# Minibinder designs against an Oceanispirochaeta flavodoxin domain protein

The target is a flavodoxin domain-containing protein from unclassified Oceanispirochaeta.

Target sequence: MEDIGMKTLIVYYSGKGFIKEAAERIQKGLGSSGALLDLGSKSKADLTEYDAVVLCGAFRAGSQPRKIKTFAKKNSKQLLTKKIAFVLGGLGVEQEEYKLPFEKNFAEDLRSHALLSVHAGGRFIPEDYSGFIRKMMEKINKESGPIHKEQWDNLKPVVEAFS

Starting binder: GPSPFLLDQIQILEDMLASDERKGFSEAEAKTIEEFLKEVKASDDPAGVVRKYTQIMMDEHPGESDLMNTLIDVFNLVLIQVEKETEEERRRQ

Predicted structure:
């Protein structure tokens, strides 16, 4: 009998690449048992193929991207039958204090069902951007300096639990 | 009036909307940015206007485009800086 491990779908939405990198780090840890779904390019997946789902999104002023919230709501019945984790992120929301915005953005049944939630931190560096947006960020960094608050070690419990 | 920092941000946004990068926004998204620019230039409370429009962008345009999502991130950081400047000015009183 072949020993087939848990199949995990890692669902993410990422405007600037930080949450994409978090998702990719989890996928690398899971190897061939992990698959990525970028909600920036695709809004649907056949969840029947997966035993587990990791939902990845960053807060912006206490709100998660609509594409993540819509995916979670549209697929809630199936998600409640699977092993679930949340990978959160964002600057301006403290890692230990994300409980309230988490509650405001995701339904209680899904949050209570999830095995764990973690916060991967965030970053804000102009080199990740181009054009006029980069110019805006360069002015911000002139006042504050570059911002690096990545917490990649927080992803390890997710990889361990979903291996 | 707006601080030199905020005036720089306003000018960059105006330049972006006057450029081909405007096409990265939907018409609704661009209209929201234009309303922000009009209101912030007329306001006695520019920090309040930045706060207001950061929330409007998040409420009305979340996850609609990569460019708008990026601008929301920038607005959150602009707000932090503008609020810091306002607090520093208040302390001098």
């Amino acid at each position: 009998m072949e020993d087939i491990g848990m199949k995990t779908l890692i669902v993410y939405y990422s405007g600037k690449g930080f949450i994409k990198e978090a998702a990719e780090r989890i996928q690398k840890g899971l190897g061939s048992s992990g698959a990525l779904l970028d909600l920036g390019s695709k809004s649907k997946a056949d969840l029947t193929e997966y035993d587990a789902v990791v939902l990845c999104g960053a807060f912006r002023a206490g709100s998660q991207p609509r594409k993540i919230k819509t995916f979670a709501k549209k697929n809630s019945k199936q998600l409640l039958t699977k092993k679930i984790a949340f990978v959160l992120g964002g600057l301006g929301v403290e890692q230990e204090e994300y409980k309230l915005p988490f509650e405001k953005n995701f339904a209680e049944d899904l949050r209570s069902h999830a095995l764990l939630s973690v916060h991967a931190g965030g970053r804000f560096i102009p080199e990740d951007y181009s054009g006029f947006i980069r110019k805006m960020m360069e002015k911000i960094n002139k006042e504050s300096g570059p911002i690096h608050k990545e917490q990649w070690d927080n992803l390890k419990p997710v990889v361990e639990a979903f291996s | 009036g707006p601080s030199p920092f905020l005036l720089d941000q306003i000018q960059i946004l105006e330049d972006m909307l006057a450029s081909d990068e405007r096409k990265g926004f939907s018409e609704a998204e661009a209209k929201t940015i234009e309303e922000f620019l009009k209101e912030v230039k007329a306001s006695d409370d520019p920090a309040g206007v930045v706060r207001k429009y950061t929330q409007i962008m998040m409420d009305e345009h979340p996850g609609e485009s990569d460019l708008m999502n990026t601008l929301i991130d920038v607005f959150n950081l602009v707000l932090i800086q503008v609020e810091k400047e306002t607090e520093e000015e208040r302390r001098r009183q």

All structures and outcomes here are computed, not measured.

## Contacts from helices 1 and 5

Problem: In the starting binder, Asp15 touches target Phe132 and Asp73 forms a salt bridge with target Arg60. What is expected of Asp15Met with Asp73Thr?

Solution: Binding is likely comparable, so the start remains the incumbent, the best design so far. Met15 still touches Phe132, while Thr73 has no lasting contact, suggesting that the salt bridge is dispensable.

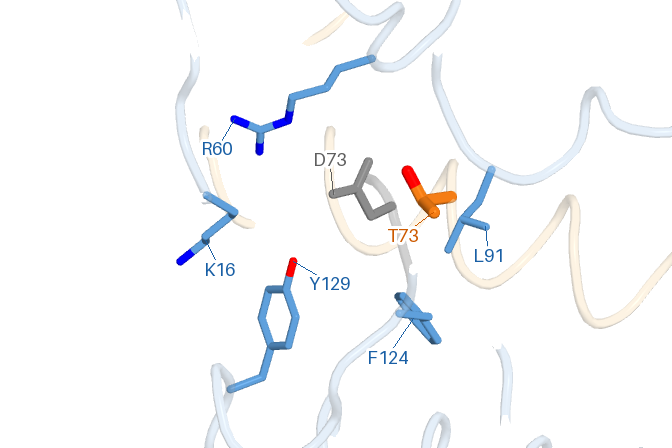
Asp73Thr near target Arg60 and Phe124, with the old side chain gray, the new one orange and target residues blue. Each close-up shows one of several predicted models, with close polar atoms joined by dashes; the description keeps to bonds found in a majority of the models.

Problem: Binder Ile12 lies against target Phe132, Lys135 and Met136, and Asp73 pairs with target Arg60. What do Ile12Trp and Asp73Glu do to binding?

Solution: Little effect is predicted. Trp12 also reaches target Lys139 and Glu73 keeps the salt bridge, but packing lost by binder Asp8 and Ser19 may offset any gain.

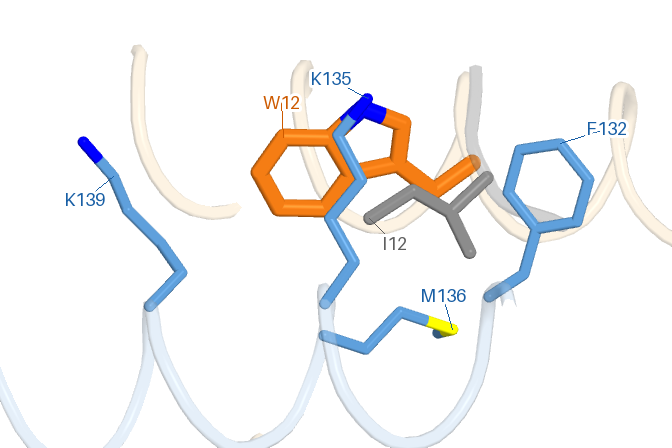
Ile12Trp with target Phe132, Lys135, Met136 and Lys139.

Problem: Binder Leu77 rests on target Phe124 and Ile140. Does Leu77Val tighten or loosen the modelled complex?

Solution: Neither. Valine keeps both partners, so a smaller hydrophobic side chain seems sufficient.

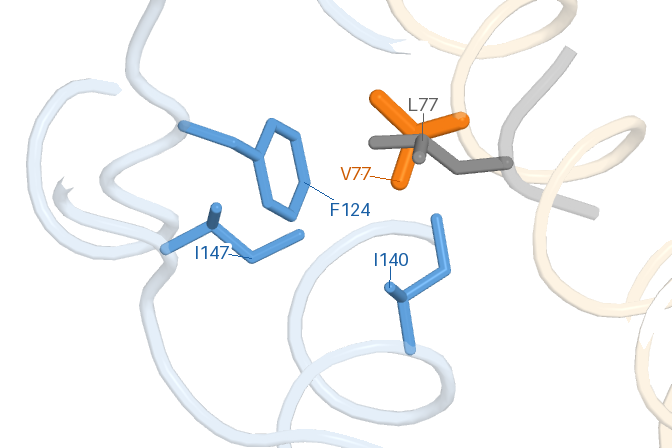
Leu77Val with target Phe124, Ile140 and Ile147.

Problem: Binder Met16 touches target Phe132. Does Met16Gln leave binding unchanged?

Solution: Yes, predicted binding is about the same. Gln16 still meets the ring, which trades binder Asp15, Ser19 and Glu21 for Leu13, Phe25 and Leu67 as packing partners, perhaps compensating for the added polarity.

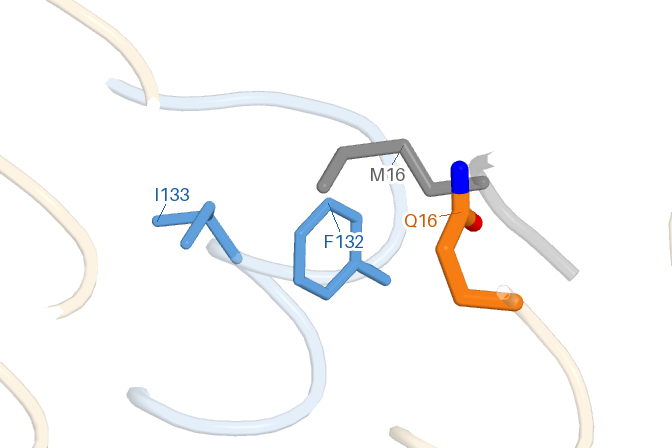
Met16Gln with target Phe132 and Ile133.

## The loop before helix 5

Problem: Binder Asp15 touches target Phe132, while Glu64 has no regular partner. How should Asp15Asn with Glu64Leu compare with the incumbent?

Solution: Binding is expected to be similar. Asn15 keeps its contact and Leu64 finds none, so neither charge appears important.

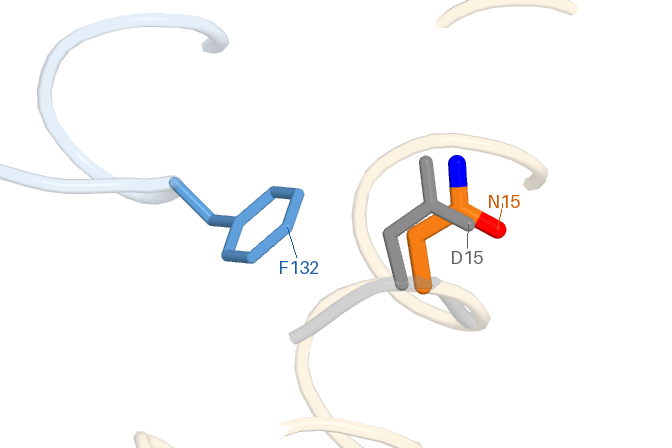
Asp15Asn beside target Phe132, with the old binder laid onto the new pose.

Problem: Binder Pro62 only grazes target Arg66. What does Pro62Ala do to binding?

Solution: It improves predicted binding, and this design becomes the incumbent. Ala62 just brushes target Ala61, but the pose shifts: binder Leu13 and Phe25 replace Asp15 and Ser19 against target Phe132, and Glu21 reaches target Gly131. Removing the rigid proline may let the binder settle with more hydrophobic cover over the ring.

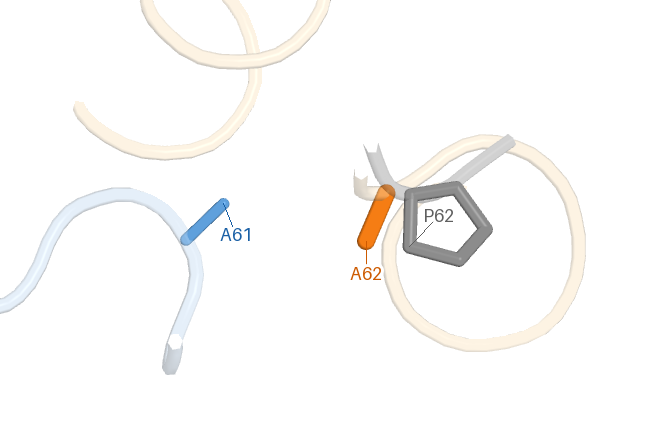
Pro62Ala near target Ala61, with the old binder laid onto the new pose.

## Along the target helix bearing Phe132

Problem: Binder Met16 touches target Phe132, and Val78 touches target Ile140. Do Met16Phe and Val78Trp tighten or loosen the complex?

Solution: They loosen the modelled complex. Phe16 stays on Phe132, Trp78 moves to target Met136, and binder Glu21 loses its hydrogen bond to the Phe132 backbone. Bulk from either replacement may disturb the fit.

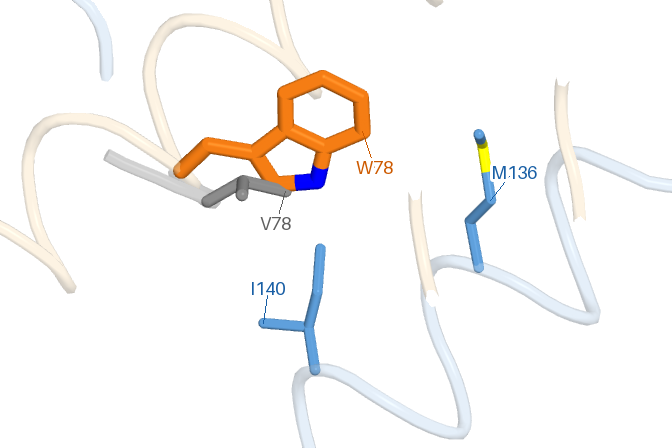
Val78Trp with target Met136 and Ile140.

Problem: Binder Phe5 lies against target Lys139, Ile140 and Glu143, while Glu21 touches target Gly131 and Phe132 and hydrogen-bonds to the latter's backbone. Do Phe5Tyr and Glu21Thr leave binding unchanged?

Solution: No, predicted binding goes down. Tyr5 keeps the same partners, but the shorter Thr21 loses the hydrogen bond, and the pose shifts, taking binder Leu13 off target Phe132 and Met136. The lost bond is a plausible cause, though neither replacement is tested alone.

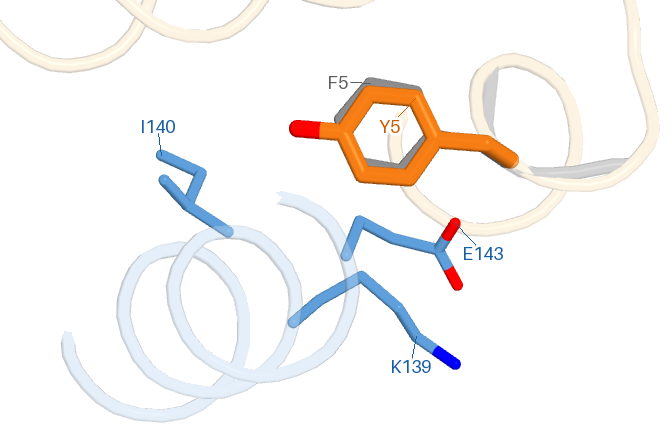
Phe5Tyr with target Lys139, Ile140 and Glu143, the old binder laid onto the new pose.

Problem: Binder Leu13 contacts target Phe132 and Met136. What is the expected outcome of Leu13Glu?

Solution: Binding is likely comparable to the incumbent's. Glu13 keeps only Met136, and other binder residues presumably cover Phe132 well enough.

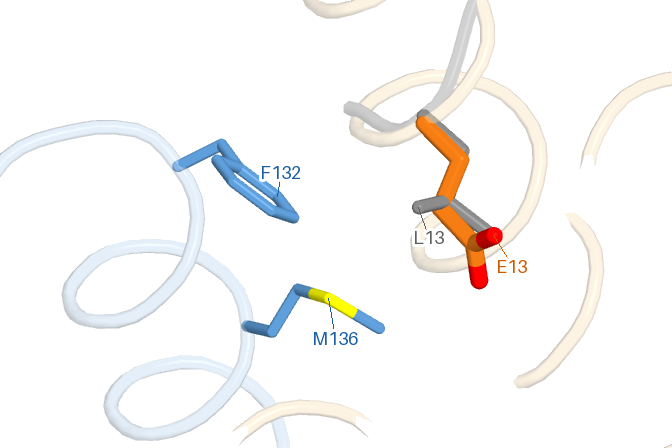
Leu13Glu with target Phe132 and Met136.

Problem: Phe25, in a binder loop, leans on target Phe132. How does Phe25Met affect binding?

Solution: It impairs predicted binding. Met25 makes no lasting contact, and binder Leu13 and Leu67 also leave Phe132 as Asp15 and Ser19 return. The aromatic side chain probably holds this hydrophobic cluster together.

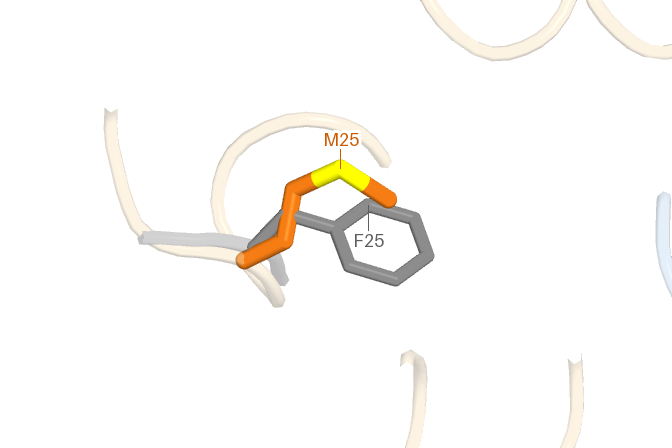
Phe25Met, with no target residue close enough to be drawn.

## Helix 5 and its neighbours

Problem: Binder Glu60 has no steady partner, while Thr70 hydrogen-bonds to target Arg60 and touches target Tyr129 and Ile133. Do Glu60Arg and Thr70Ile tighten or loosen the complex?

Solution: Neither; the modelled complex is about as tight, and neither replacement is kept. The new arginine finds no partner. Ile70 keeps the packing without the hydrogen bond, and binder Asp66 loses its bonds to target Arg60. New contacts with target Leu91 and Glu94 may balance these losses.

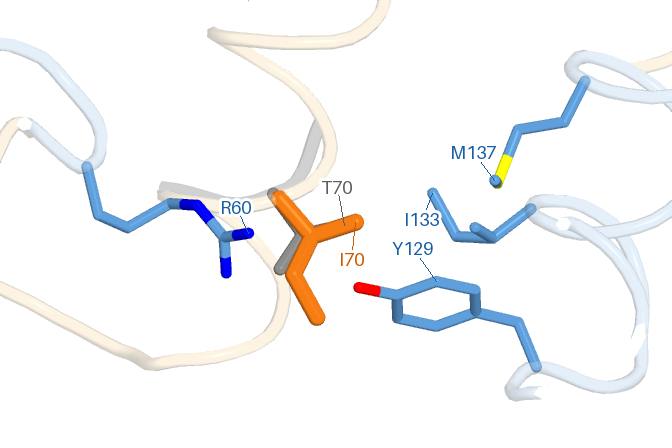
Thr70Ile with target Arg60, Tyr129, Ile133 and Met137.

Problem: Binder Leu71 sits against target Ile133 and Met136, and Asp73 now hydrogen-bonds to the backbone of target Ala61. Do Leu71Asn and Asp73Tyr leave binding unchanged?

Solution: No, predicted binding falls sharply. The binder cannot be placed reliably, so contacts offer no explanation. A polar asparagine facing hydrophobic residues could be costly, as could the bulky tyrosine.

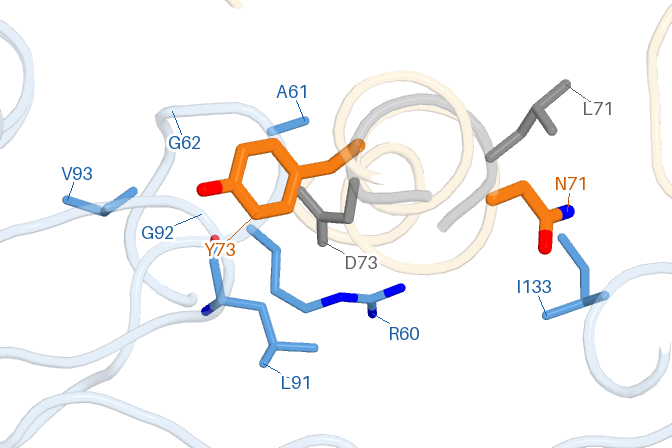
Leu71Asn and Asp73Tyr laid onto the earlier design's pose, near target Arg60, Ala61, Leu91 and Ile133.

Problem: Binder Val74 touches target Ile133 and Met136. What is expected of Val74Tyr?

Solution: Binding is likely impaired. Tyr74 meets target Met136, Met137 and Ile140, but both it and binder Leu71 lose Ile133. The ring is probably too large for this closely packed site.

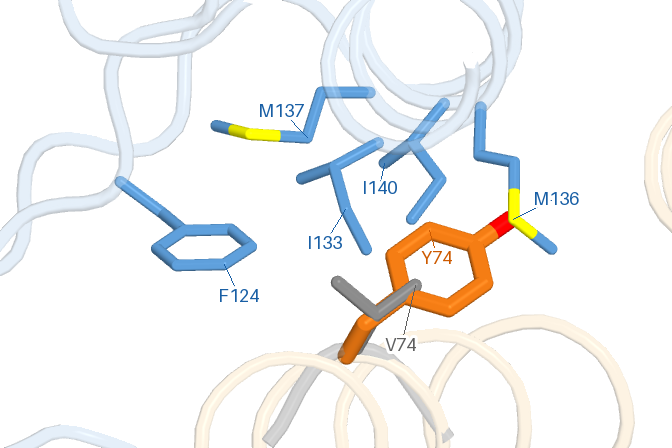
Val74Tyr with target Ile133, Met136, Met137 and Ile140.

Problem: Binder Ile80 only skims target Gly92. What does Ile80Ala do to binding?

Solution: No clear effect is predicted. Ala80 has no steady contact, and there was apparently little to lose.

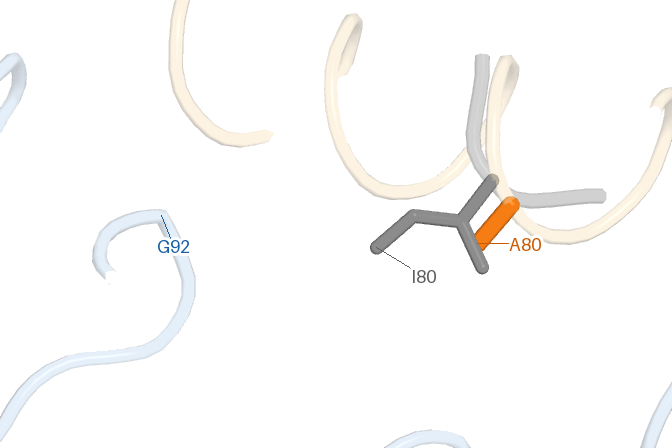
Ile80Ala near target Gly92.

Problem: Binder Glu21 and Asp73 hydrogen-bond to the target backbone at Phe132 and Ala61, respectively. Do Glu21Leu and Asp73Tyr tighten or loosen the complex?

Solution: They loosen it in the model. Leu21 hardly reaches Phe132, while Tyr73 touches target Leu91 and Met137 and hydrogen-bonds to target Glu97 and His148. These gains seem not to repay the loss of both backbone bonds and of binder Asp66's links to target Arg60.

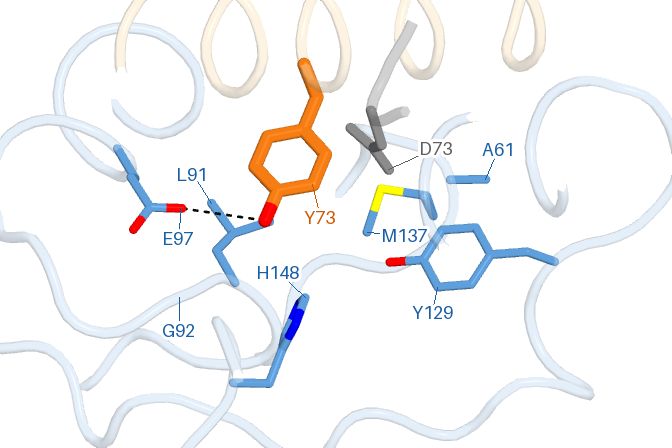
Asp73Tyr with target Leu91, Glu97, Met137 and His148.

Problem: Binder Gln9 touches target Met136 and hydrogen-bonds to its backbone, while Thr70 contacts target Arg60, Tyr129 and Ile133. Do Gln9Val and Thr70Ile leave binding unchanged?

Solution: No, predicted binding rises greatly, and this design becomes the incumbent. Val9 only grazes Met136, Ile70 lies against all three of threonine's partners, and binder Asp66 moves from target Arg60 to Pro65 and the Arg66 backbone. Less polarity beside the target's hydrophobic patch may help. Thr70Ile made little difference alongside Glu60Arg, which hints at Val9 or the combination, but the contacts do not explain so large a gain.

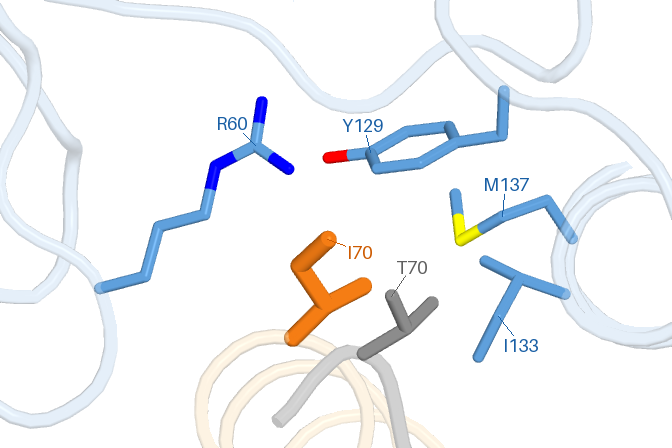
Thr70Ile with target Arg60, Tyr129, Ile133 and Met137.

## The whole interface

The best design carries Gln9Val, Pro62Ala and Thr70Ile, and is predicted to bind far better than the start.

Final binder: GPSPFLLDVIQILEDMLASDERKGFSEAEAKTIEEFLKEVKASDDPAGVVRKYTQIMMDEHAGESDLMNILIDVFNLVLIQVEKETEEERRRQ

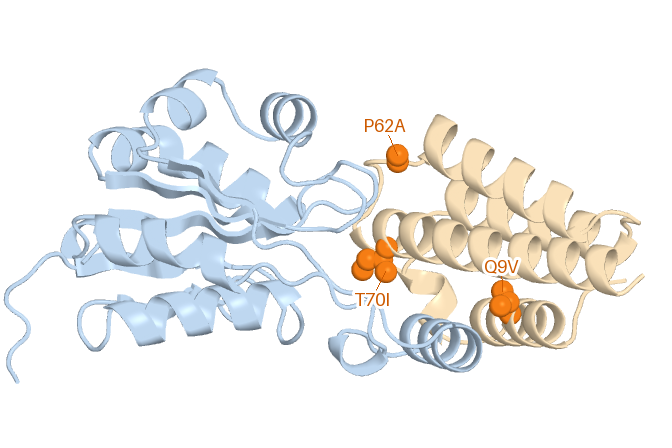
The final complex, target pale blue and binder pale orange, with side chains that differ from the start as orange spheres.

The predictions favor a hydrophobic face against target Phe132, Ile133, Met136 and Ile140, supplied by binder Phe5, Ile12, Phe25, Leu67, Ile70, Leu71, Val74, Leu77 and Val78. They prefer an aromatic ring at 25, a compact side chain at 74, alanine over proline at 62, and Val9 together with Ile70. Glutamate at 21 also looks worth keeping, since designs that lose its backbone hydrogen bond fare worse, though each carries two replacements. Binder positions 13, 15, 77 and 80 tolerate the changes tried.

The predictions disfavor methionine at 25 and tyrosine at 74. On the weaker evidence of paired replacements, they also argue against large rings at 16, 73 and 78 and a polar side chain at 71.